The target was a threonyl-tRNA synthetase editing domain-containing protein from the Asgard group.

Target sequence: MRFLSFHCSHFNYQVKSKSRSKIIEEISSTNQKGTLDNSLVLFITVEKRDEDDSNIIPNALIEIQNISSQINVKNIVILSFAHLFGKLSSPKFSFQTLKELEEALEQNNFKTLRPPFGWFNEIELRAKGHPLSRISRIID

Starting antibody Fv: VH: EVQLLESGGGLVQPGGSLRLSCAASGFTFSRSEMNWVRQAPGKGLEWVSSITRGSGFIYYADSVKGRFTISRDNSKNTLYLQMNSLRAEDTAVYYCAGRTEYFALDVWGQGTTVTVSS VL: DIQMTQSPSSLSASVGDRVTITCRSSQRVKNDVNWYQQKPGKAPKLLIFVASELQSGVPSRFRGSGSETDFTLTISGLQPEDSATYYCQQDKRYPWTFGGGTKVEIK

Modelled complex:
């Protein structure tokens, strides 16, 4: 699993159009758009090698907790993002992994926002300008 | 008290079938990864199968692929193992085990014995 | 598949001794090694997870160490109730694999 993180004062999204993914998450009035300010925004690639890594979720949780404690943030945005140069997992595995990560974060007292999987979303964010405001990680 | 209780073991002929059950209590079953681990008489531990929380992903040892099916019913807090085409080498104590705290098999049942012989 | 080679297969020691059990993986597993204790006729019990973290309720005389491919379980001040078989296990990648076990006997 790879992610690029931004410590943001502002984040919002709006669903625009379906991607060509075999997995398209259902849209409702509750997930067509959303906002989560003062957040750690994660652009996450779920990789093929994650499919047989039994500790990918708890290891990702630990890393997110470490970053969150350093920047004092409990709001997490989870974005599926396929363009961090890793070999991709199946869409099914990616979707379920991101849902499990969201659940694990909520069980550990984080507030989450996860734009629906399989859609192109319009996003707006304002990243802060401090030394820890942009972090990249490989979870393996 | 956290508990796992296996049932459904017994004596069966080669080529036969058995269905094991594991009843869970005292923890949030639906948030746990569930597993079967077996131990042949006088032998070490062998991982058999895992099933994730939502049954989204299932993994098998090569020795049981195509013959065994793991499943779970979160509404009944129960884990299952359907064992088909049983062989003598499947003779073991079968343990139900859980990953309830994200790492390692922290909860174990007492096991149920499966004996495959003519 | 990742093989876990555990040694020794058995040992005999006196109460109060320090015993050391080693486990080597055929591939790098970072810290994703767990240790279990199993007494005759009983289910395994988790002792150590993530190579070095002590499970709640486990005596502090048990210590795990190592990373990547080489791992050690140490029992400092062996007690009569520590007579058991000990297993290492990697849970880095499916299929999960256990070491062959180490039977610890009290003289």
């Amino acid at each position: 699993m790879r992610f690029l993180s931004f410590h943001c004062s502002h984040f919002n999204y709006q669903v625009k159009s379906k991607s060509r993914s075999k997995i398209i998450e259902e849209i409702s009035s509750t997930n067509q758009k959303g906002t989560l300010d003062n957040s750690l925004v994660l652009f996450i690639t779920v990789e093929k090698r994650d499919e047989d890594d039994s500790n990918i979720i708890p290891n990702a949780l630990i890393e997110i907790q470490n970053i969150s404690s350093q920047i004092n943030v409990k709001n997490i945005v989870i974005l599926s993002f396929a363009h961090l140069f890793g070999k991709l997992s199946s869409p099914k595995f990616s979707f379920q992994t991101l849902k499990e990560l969201e659940e694990a974060l909520e069980q550990n007292n984080f507030k989450t926002l996860r734009p629906p999987f399989g859609w192109f979303n319009e996003i707006e964010l304002r990243a802060k300008g401090h030394p820890l405001s942009r972090i990249s990680r490989i979870i393996d | 008290e956290v508990q796992l209780l296996e049932s459904g073991g017994g004596l069966v002929q080669p080529g036969g079938s058995l269905r094991l059950s594991c009843a869970a209590s005292g923890f949030t079953f639906s948030r746990s990864e569930m597993n079967w681990v077996r131990q042949a008489p006088g032998k070490g531990l062998e991982w058999v199968s895992s099933i994730t929380r939502g049954s989204g992903f299932i993994y098998y040892a090569d020795s049981v692929k195509g013959r065994f099916t793991i499943s779970r019913d979160n509404s009944k807090n129960t884990l299952y193992l359907q064992m088909n085409s049983l062989r003598a080498e499947d003779t073991a104590v079968y343990y139900c085990a859980g990953r309830t705290e994200y790492f390692a098999l922290d909860v174990w049942g007492q096991g149920t014995t499966v004996t495959v012989s003519s | 598949d990742i093989q876990m080679t555990q040694s020794p297969s058995s040992l005999s020691a006196s109460v109060g001794d320090r015993v050391t059990i080693t486990c080597r993986s055929s591939q790098r597993v970072k810290n994703d090694v767990n240790w279990y204790q199993q007494k005759p006729g009983k289910a395994p019990k988790l002792l150590i997870f993530v190579a070095s973290e002590l499970q709640s309720g486990v005596p502090s005389r048990f210590r795990g160490s190592g990373s990547e491919t080489d791992f050690t379980l140490t029992i400092s001040g062996l007690q009569p109730e520590d007579s058991a078989t000990y297993y290492c296990q990697q849970d880095k990648r499916y299929p999960w694999t256990f070491g062959g076990g180490t039977k610890v006997e009290i003289k």

Every structure here was computed, and every effect on binding was judged from a model's assessment of the interface, not measured.

## Variant 1: a tyrosine in CDR-L3

L:Y94G gave a far poorer predicted binder than the starting design, which remained the incumbent. (H: and L: mark the antibody's heavy and light chains, each numbered sequentially; target residues have no prefix.) L:Tyr94 had rested against Asp52 and Ser54, sharing a main-chain hydrogen bond with Asp52. With glycine, the antibody could not be placed reliably, perhaps because the change both removed the ring and loosened the loop.

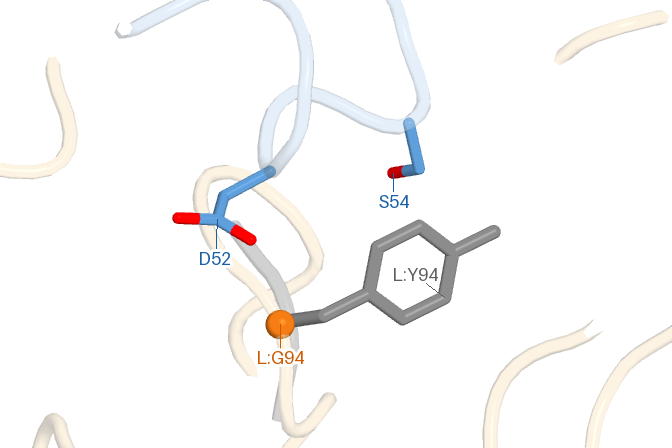
L:Y94G beside Asp52 and Ser54, with the old side chain gray, the new residue orange and target residues blue. In every panel, a dashed line is a polar contact in that particular model; the description keeps to bonds found in a majority of the models.

## Variant 2: a phenylalanine in CDR-H3

H:F103L left predicted affinity essentially unchanged and was not kept. The ring had lain against Asn55, Pro58 and Ile62, whereas leucine found no lasting partner. Neighboring H:Tyr102 gained contact with Ile57, which may have compensated.

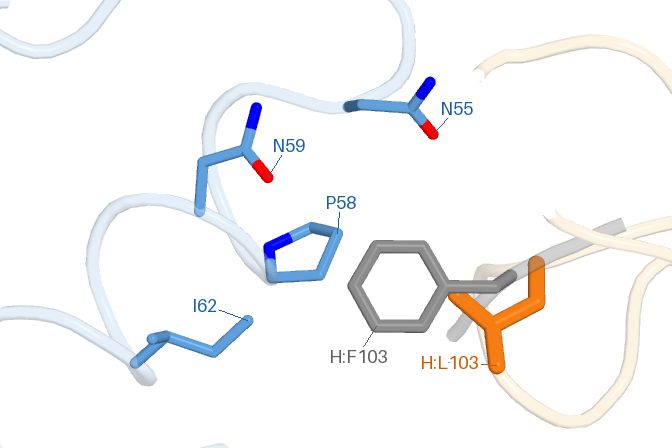
H:F103L with Asn55, Pro58, Asn59 and Ile62.

## Variant 3: a glycine in CDR-H2

H:G54R was expected to enhance affinity and became the incumbent. Glycine had made no persistent contact, but arginine formed a salt bridge with Glu103. Its long, positive side chain plausibly suited this acidic face of a target helix.

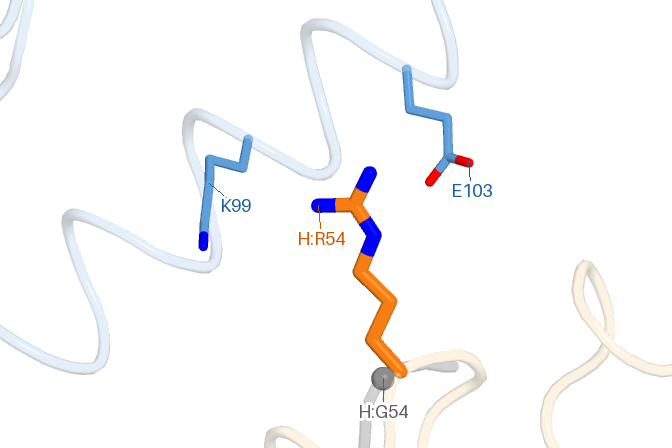
H:G54R near Lys99 and Glu103.

## Variant 4: CDR-H1, CDR-H2 and CDR-L2

H:E33Y/R54G with L:Q55H brought a predicted loss and was discarded. H:Tyr33 gained a hydrogen bond to Glu100, and neither residue at L:55 engaged the target. The reversion at H:54 removed the Glu103 salt bridge, and L:Lys30 lost its hydrogen bond to the Asp140 backbone. These losses may have outweighed the new contacts, although no change was isolated.

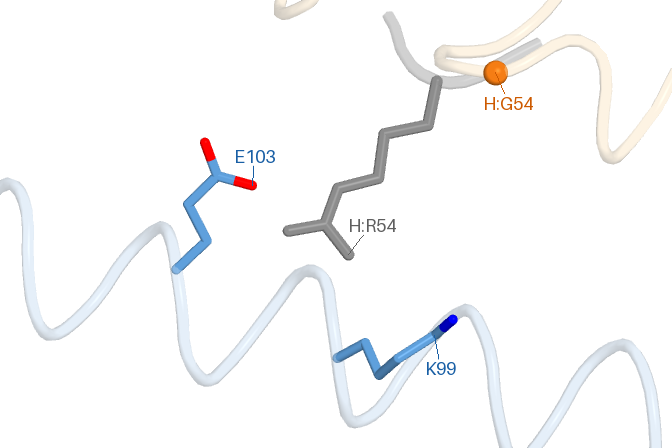
H:R54G near Lys99 and Glu103.

## Variant 5: all three heavy-chain loops

The modelled interface improved with H:E33D/S55T/F103Q, which was carried forward. The changed residues offered little explanation: H:Asp33 sat near the like-charged Glu100, H:Thr55 had no regular partner, and H:Gln103 gave up the ring's contacts with Asn55 and Pro58. The benefit may have been indirect, since H:Arg31 traded its Gln107 contact for a salt bridge with Glu103, H:Arg99 settled against Ser54, and H:Tyr102 hydrogen-bonded to Glu100.

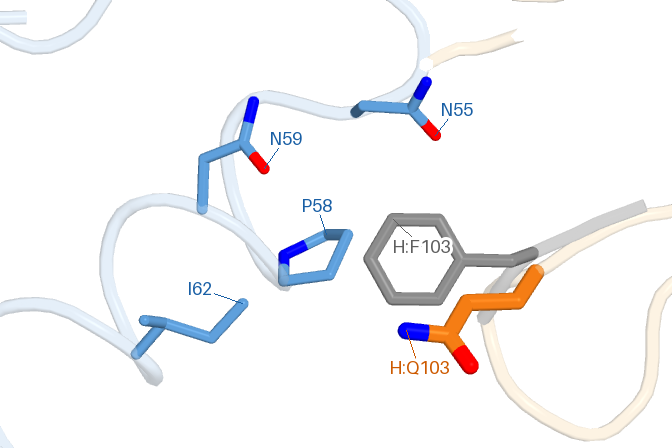
H:F103Q with Asn55, Pro58, Asn59 and Ile62.

## Variant 6: valine, proline and glycine

H:F29V/T100P/A104G, in CDR-H1 and CDR-H3, was superior by the score and replaced the incumbent. None of these positions held a target contact before or after. Elsewhere, H:Arg54 leaned onto Glu103 and H:Thr55 onto Gln96 and Glu100, while Glu100 lost both its unfavorable approach to H:Asp33 and a salt bridge with H:Arg53. Proline restricts a backbone and glycine frees it, so altered loop shape is one possible cause.

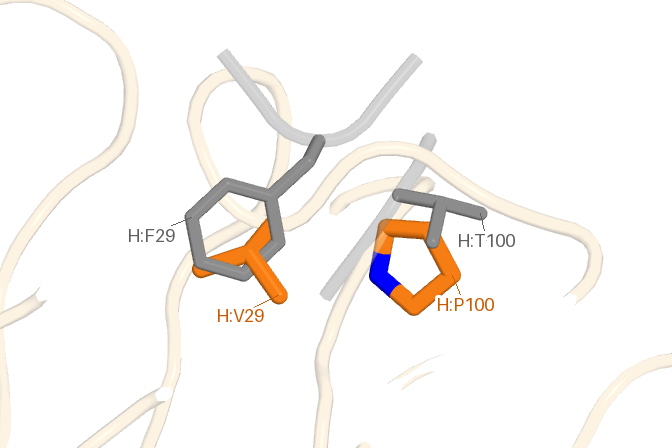
H:F29V/T100P, with no target residue near enough to draw.

## Variant 7: CDR-H2, CDR-H3 and CDR-L3

Combining H:F57N/R99G with L:K92R produced a large predicted loss, and the incumbent stood. H:Phe57 had covered Phe93 and Gln96, H:Arg99 had hydrogen-bonded to Asn55 and the Ser54 backbone, and L:Lys92 had formed salt bridges with Asp53 and Asp140. The variant had no dependable binding geometry, so the damage could not be apportioned.

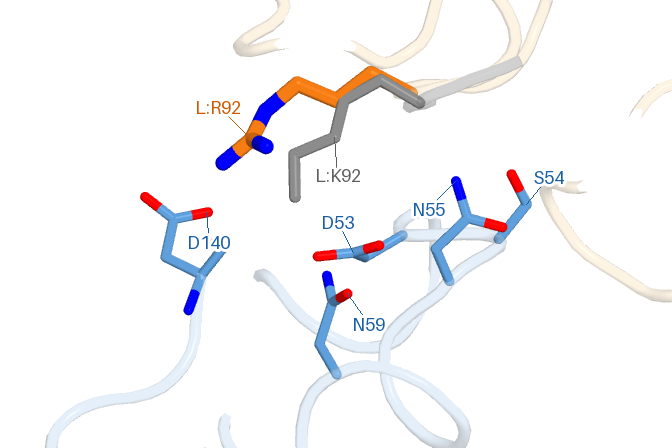
L:K92R laid onto the earlier design's pose, with Asp53, Ser54, Asn55, Asn59 and Asp140.

## Variant 8: a lysine in CDR-L3

L:K92L alone was expected to reduce affinity sharply and was rejected. The lysine's salt bridges to Asp53 and Asp140 disappeared, along with its backbone hydrogen bonds to Ser54. The antibody shifted, leaving leucine against Glu106. A hydrocarbon cannot balance carboxylates, which suggests that the lysine had helped fix the orientation.

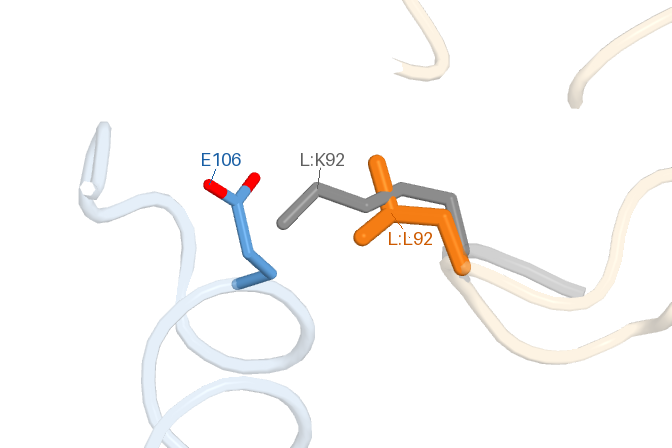
L:K92L beside Glu106, with the old binder laid onto the new pose.

## Variant 9: two arginines and a threonine

H:R31S/R54L/T55S was about level with the incumbent by the score and was not adopted. H:Arg31 had by now only grazed Glu103 and Gln107, and serine held neither. H:Leu54 lost the salt bridge but stayed against Glu100 and Glu103, while H:Ser55 added side-chain hydrogen bonds to Gln96 and Glu100. Neutral contacts apparently served this helix about as well as charged ones.

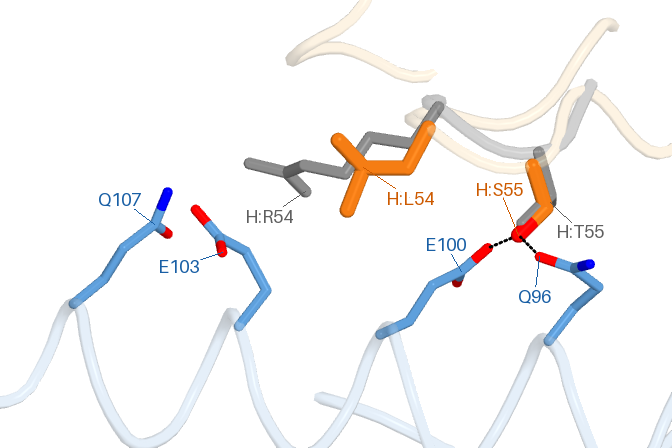
H:R54L/T55S with Gln96, Glu100, Glu103 and Gln107.

## Variant 10: CDR-H3 and CDR-L3

With H:R99H/Y102M and L:D91R, the modelled interface deteriorated greatly, and the changes were dropped. H:His99 lacked the arginine's hydrogen bonds to Ser54 and Asn55, and H:Met102 lacked the tyrosine's contact with Pro58. L:Arg91 preserved the backbone bonds to Ser54 and Asn55. The heavy-chain losses therefore seemed the likelier cause, though the charge reversal could have contributed.

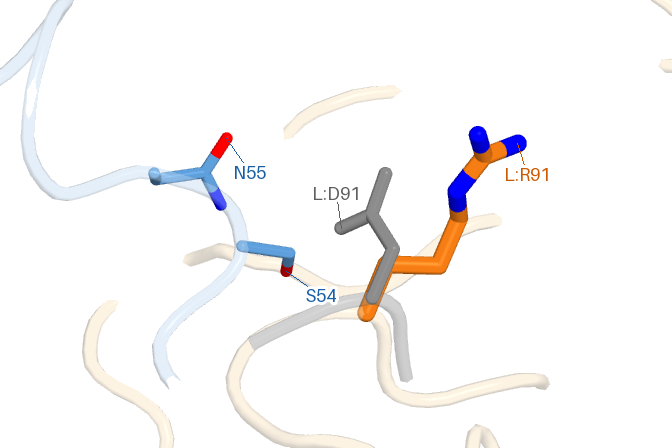
L:D91R beside Ser54 and Asn55.

## Variant 11: a single reversion

H:R54G made little difference to predicted binding, and the incumbent kept its arginine. Glycine merely brushed Glu100, the Glu103 salt bridge vanished, and L:Lys30 lost its bond to the Asp140 backbone. The arginine that had helped in variant 3 thus seemed dispensable here, perhaps because H:Thr55 now gripped the same helix.

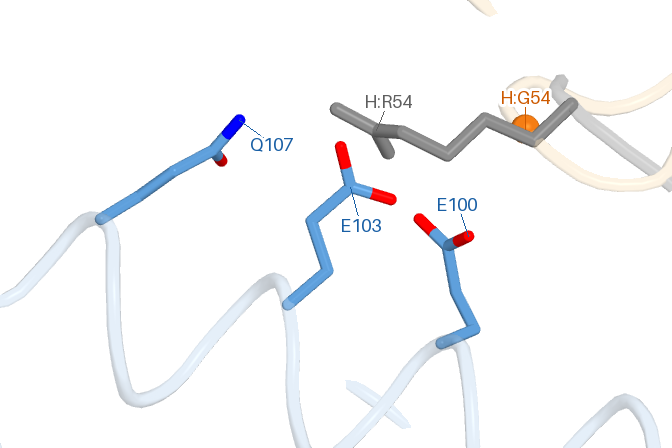
H:R54G with Glu100, Glu103 and Gln107.

## Variant 12: an arginine in CDR-H3

H:R99L was a much poorer predicted binder and was set aside. Arginine had hydrogen-bonded to Asn55 and the backbone of Ser54, whereas leucine, with no side-chain donor, made no sustained contact. This single change pointed to a need for a long polar side chain at the target loop, and may partly explain variants 7 and 10.

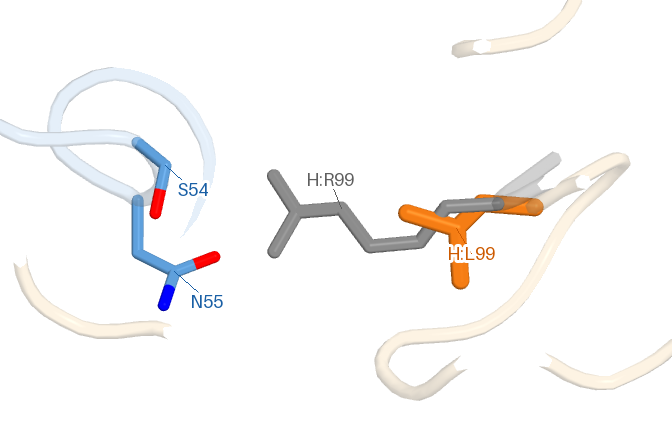
H:R99L beside Ser54 and Asn55.

## Variant 13: three basic residues

H:R31S/R53Y with L:K92N proved far inferior by the score and went no further. Both arginines had been marginal contacts, as was the new tyrosine. L:Asn92 kept the backbone hydrogen bonds to Ser54 but lost the salt bridges to Asp53 and Asp140. Read alongside variant 8, this implicated the lysine's charge, without excluding the other changes.

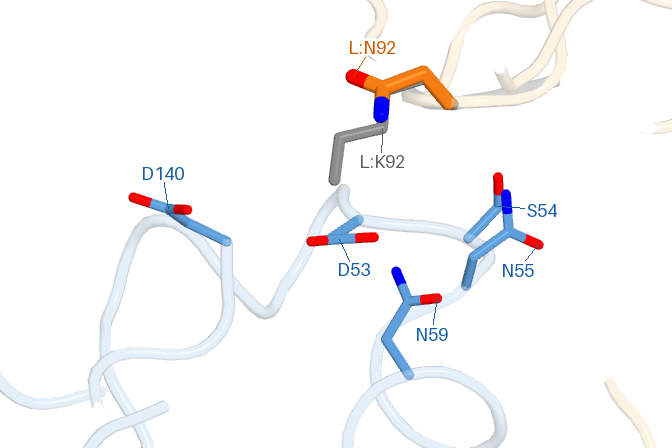
L:K92N with Asp53, Ser54, Asn55, Asn59 and Asp140.

## Variant 14: two arginines and a tyrosine

A large predicted loss followed H:R31S/R54L/Y102E, leaving the incumbent in place. H:Ser31 had no stable contact, and H:Leu54 only skimmed Glu100 and Glu103. Both had been tolerated in variant 9, albeit alongside H:T55S, so suspicion fell on H:Glu102. It still met Pro58, as tyrosine had, but a carboxylate probably suited neither that nonpolar ring nor the acidic surroundings.

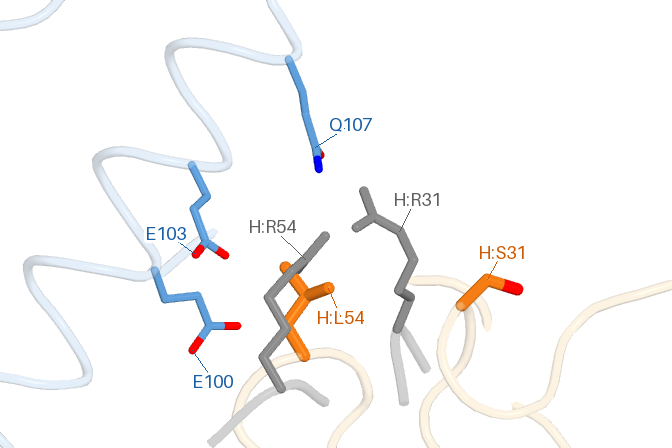
H:R31S/R54L with Glu100, Glu103 and Gln107.

## Variant 15: three positions in CDR-H2

H:R53H/R54N/Y59H was expected to reduce affinity and was not retained. H:His53 remained at the fringe of Glu100, and H:His59 preserved the tyrosine's hydrogen bond to the Glu51 backbone. H:Asn54 lost the salt bridge and close fit with Glu103, but variant 11 had tolerated a similar loss, so the contacts did not fully explain the result.

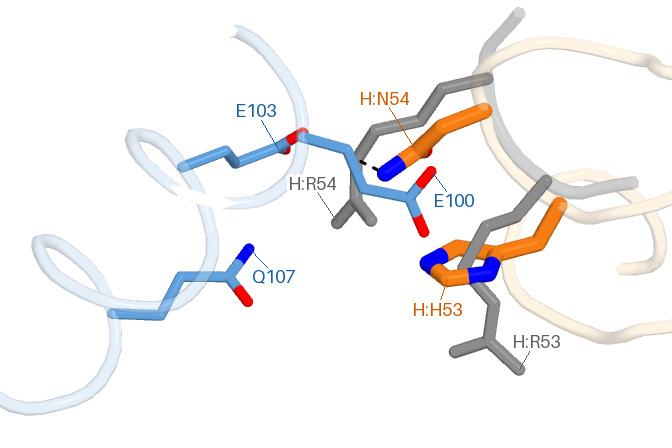
H:R53H/R54N with Glu100, Glu103 and Gln107.

## The final design and the target's preferences

The best design was variant 6, which had accumulated H:F29V/E33D/G54R/S55T/T100P/F103Q/A104G and kept the original light chain. It was a far better predicted binder than the start, with a confidently modelled interface.

Final sequence: VH: EVQLLESGGGLVQPGGSLRLSCAASGFTVSRSDMNWVRQAPGKGLEWVSSITRRTGFIYYADSVKGRFTISRDNSKNTLYLQMNSLRAEDTAVYYCAGRPEYQGLDVWGQGTTVTVSS VL: DIQMTQSPSSLSASVGDRVTITCRSSQRVKNDVNWYQQKPGKAPKLLIFVASELQSGVPSRFRGSGSETDFTLTISGLQPEDSATYYCQQDKRYPWTFGGGTKVEIK

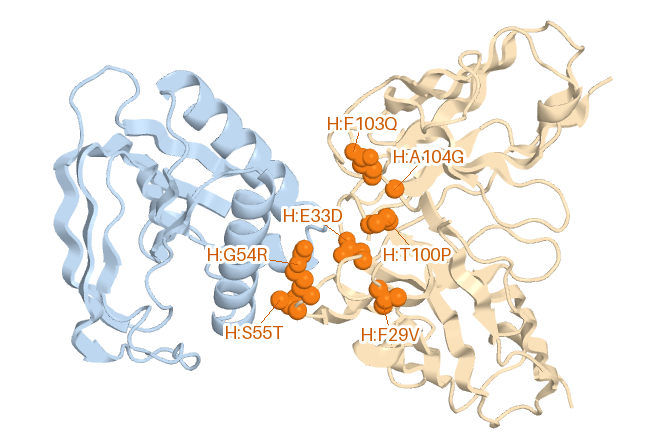
The final complex, with the target pale blue, the binder pale orange and side chains that differ from the start as orange spheres.

Above all, the predictions favor a binder that holds the target's Asp52 to Asn55 segment. That means an arginine at H:99 to hydrogen-bond with Ser54 and Asn55, a lysine at L:92 to pair with Asp53 and Asp140, and a tyrosine at L:94 to cover Asp52 and Ser54. Hydrogen bonds from L:Asp32, L:Trp96 and the L:Asp91 backbone add to this network.

Along the helix bearing Gln96, Glu100 and Glu103, the predictions allow more latitude. Arginine at H:54 can help but is not always needed, and H:55 accommodates a small hydroxyl-bearing residue. H:Phe57 and H:Tyr102 supply aromatic contacts with Phe93 and Pro58, respectively, although neither was changed alone, while H:103 needs no ring. Residues that do not touch the target can also improve the modelled fit.

The predictions argue against stripping the charge from H:99 or L:92, against glycine at L:94 and, less certainly, against an acidic residue at H:102.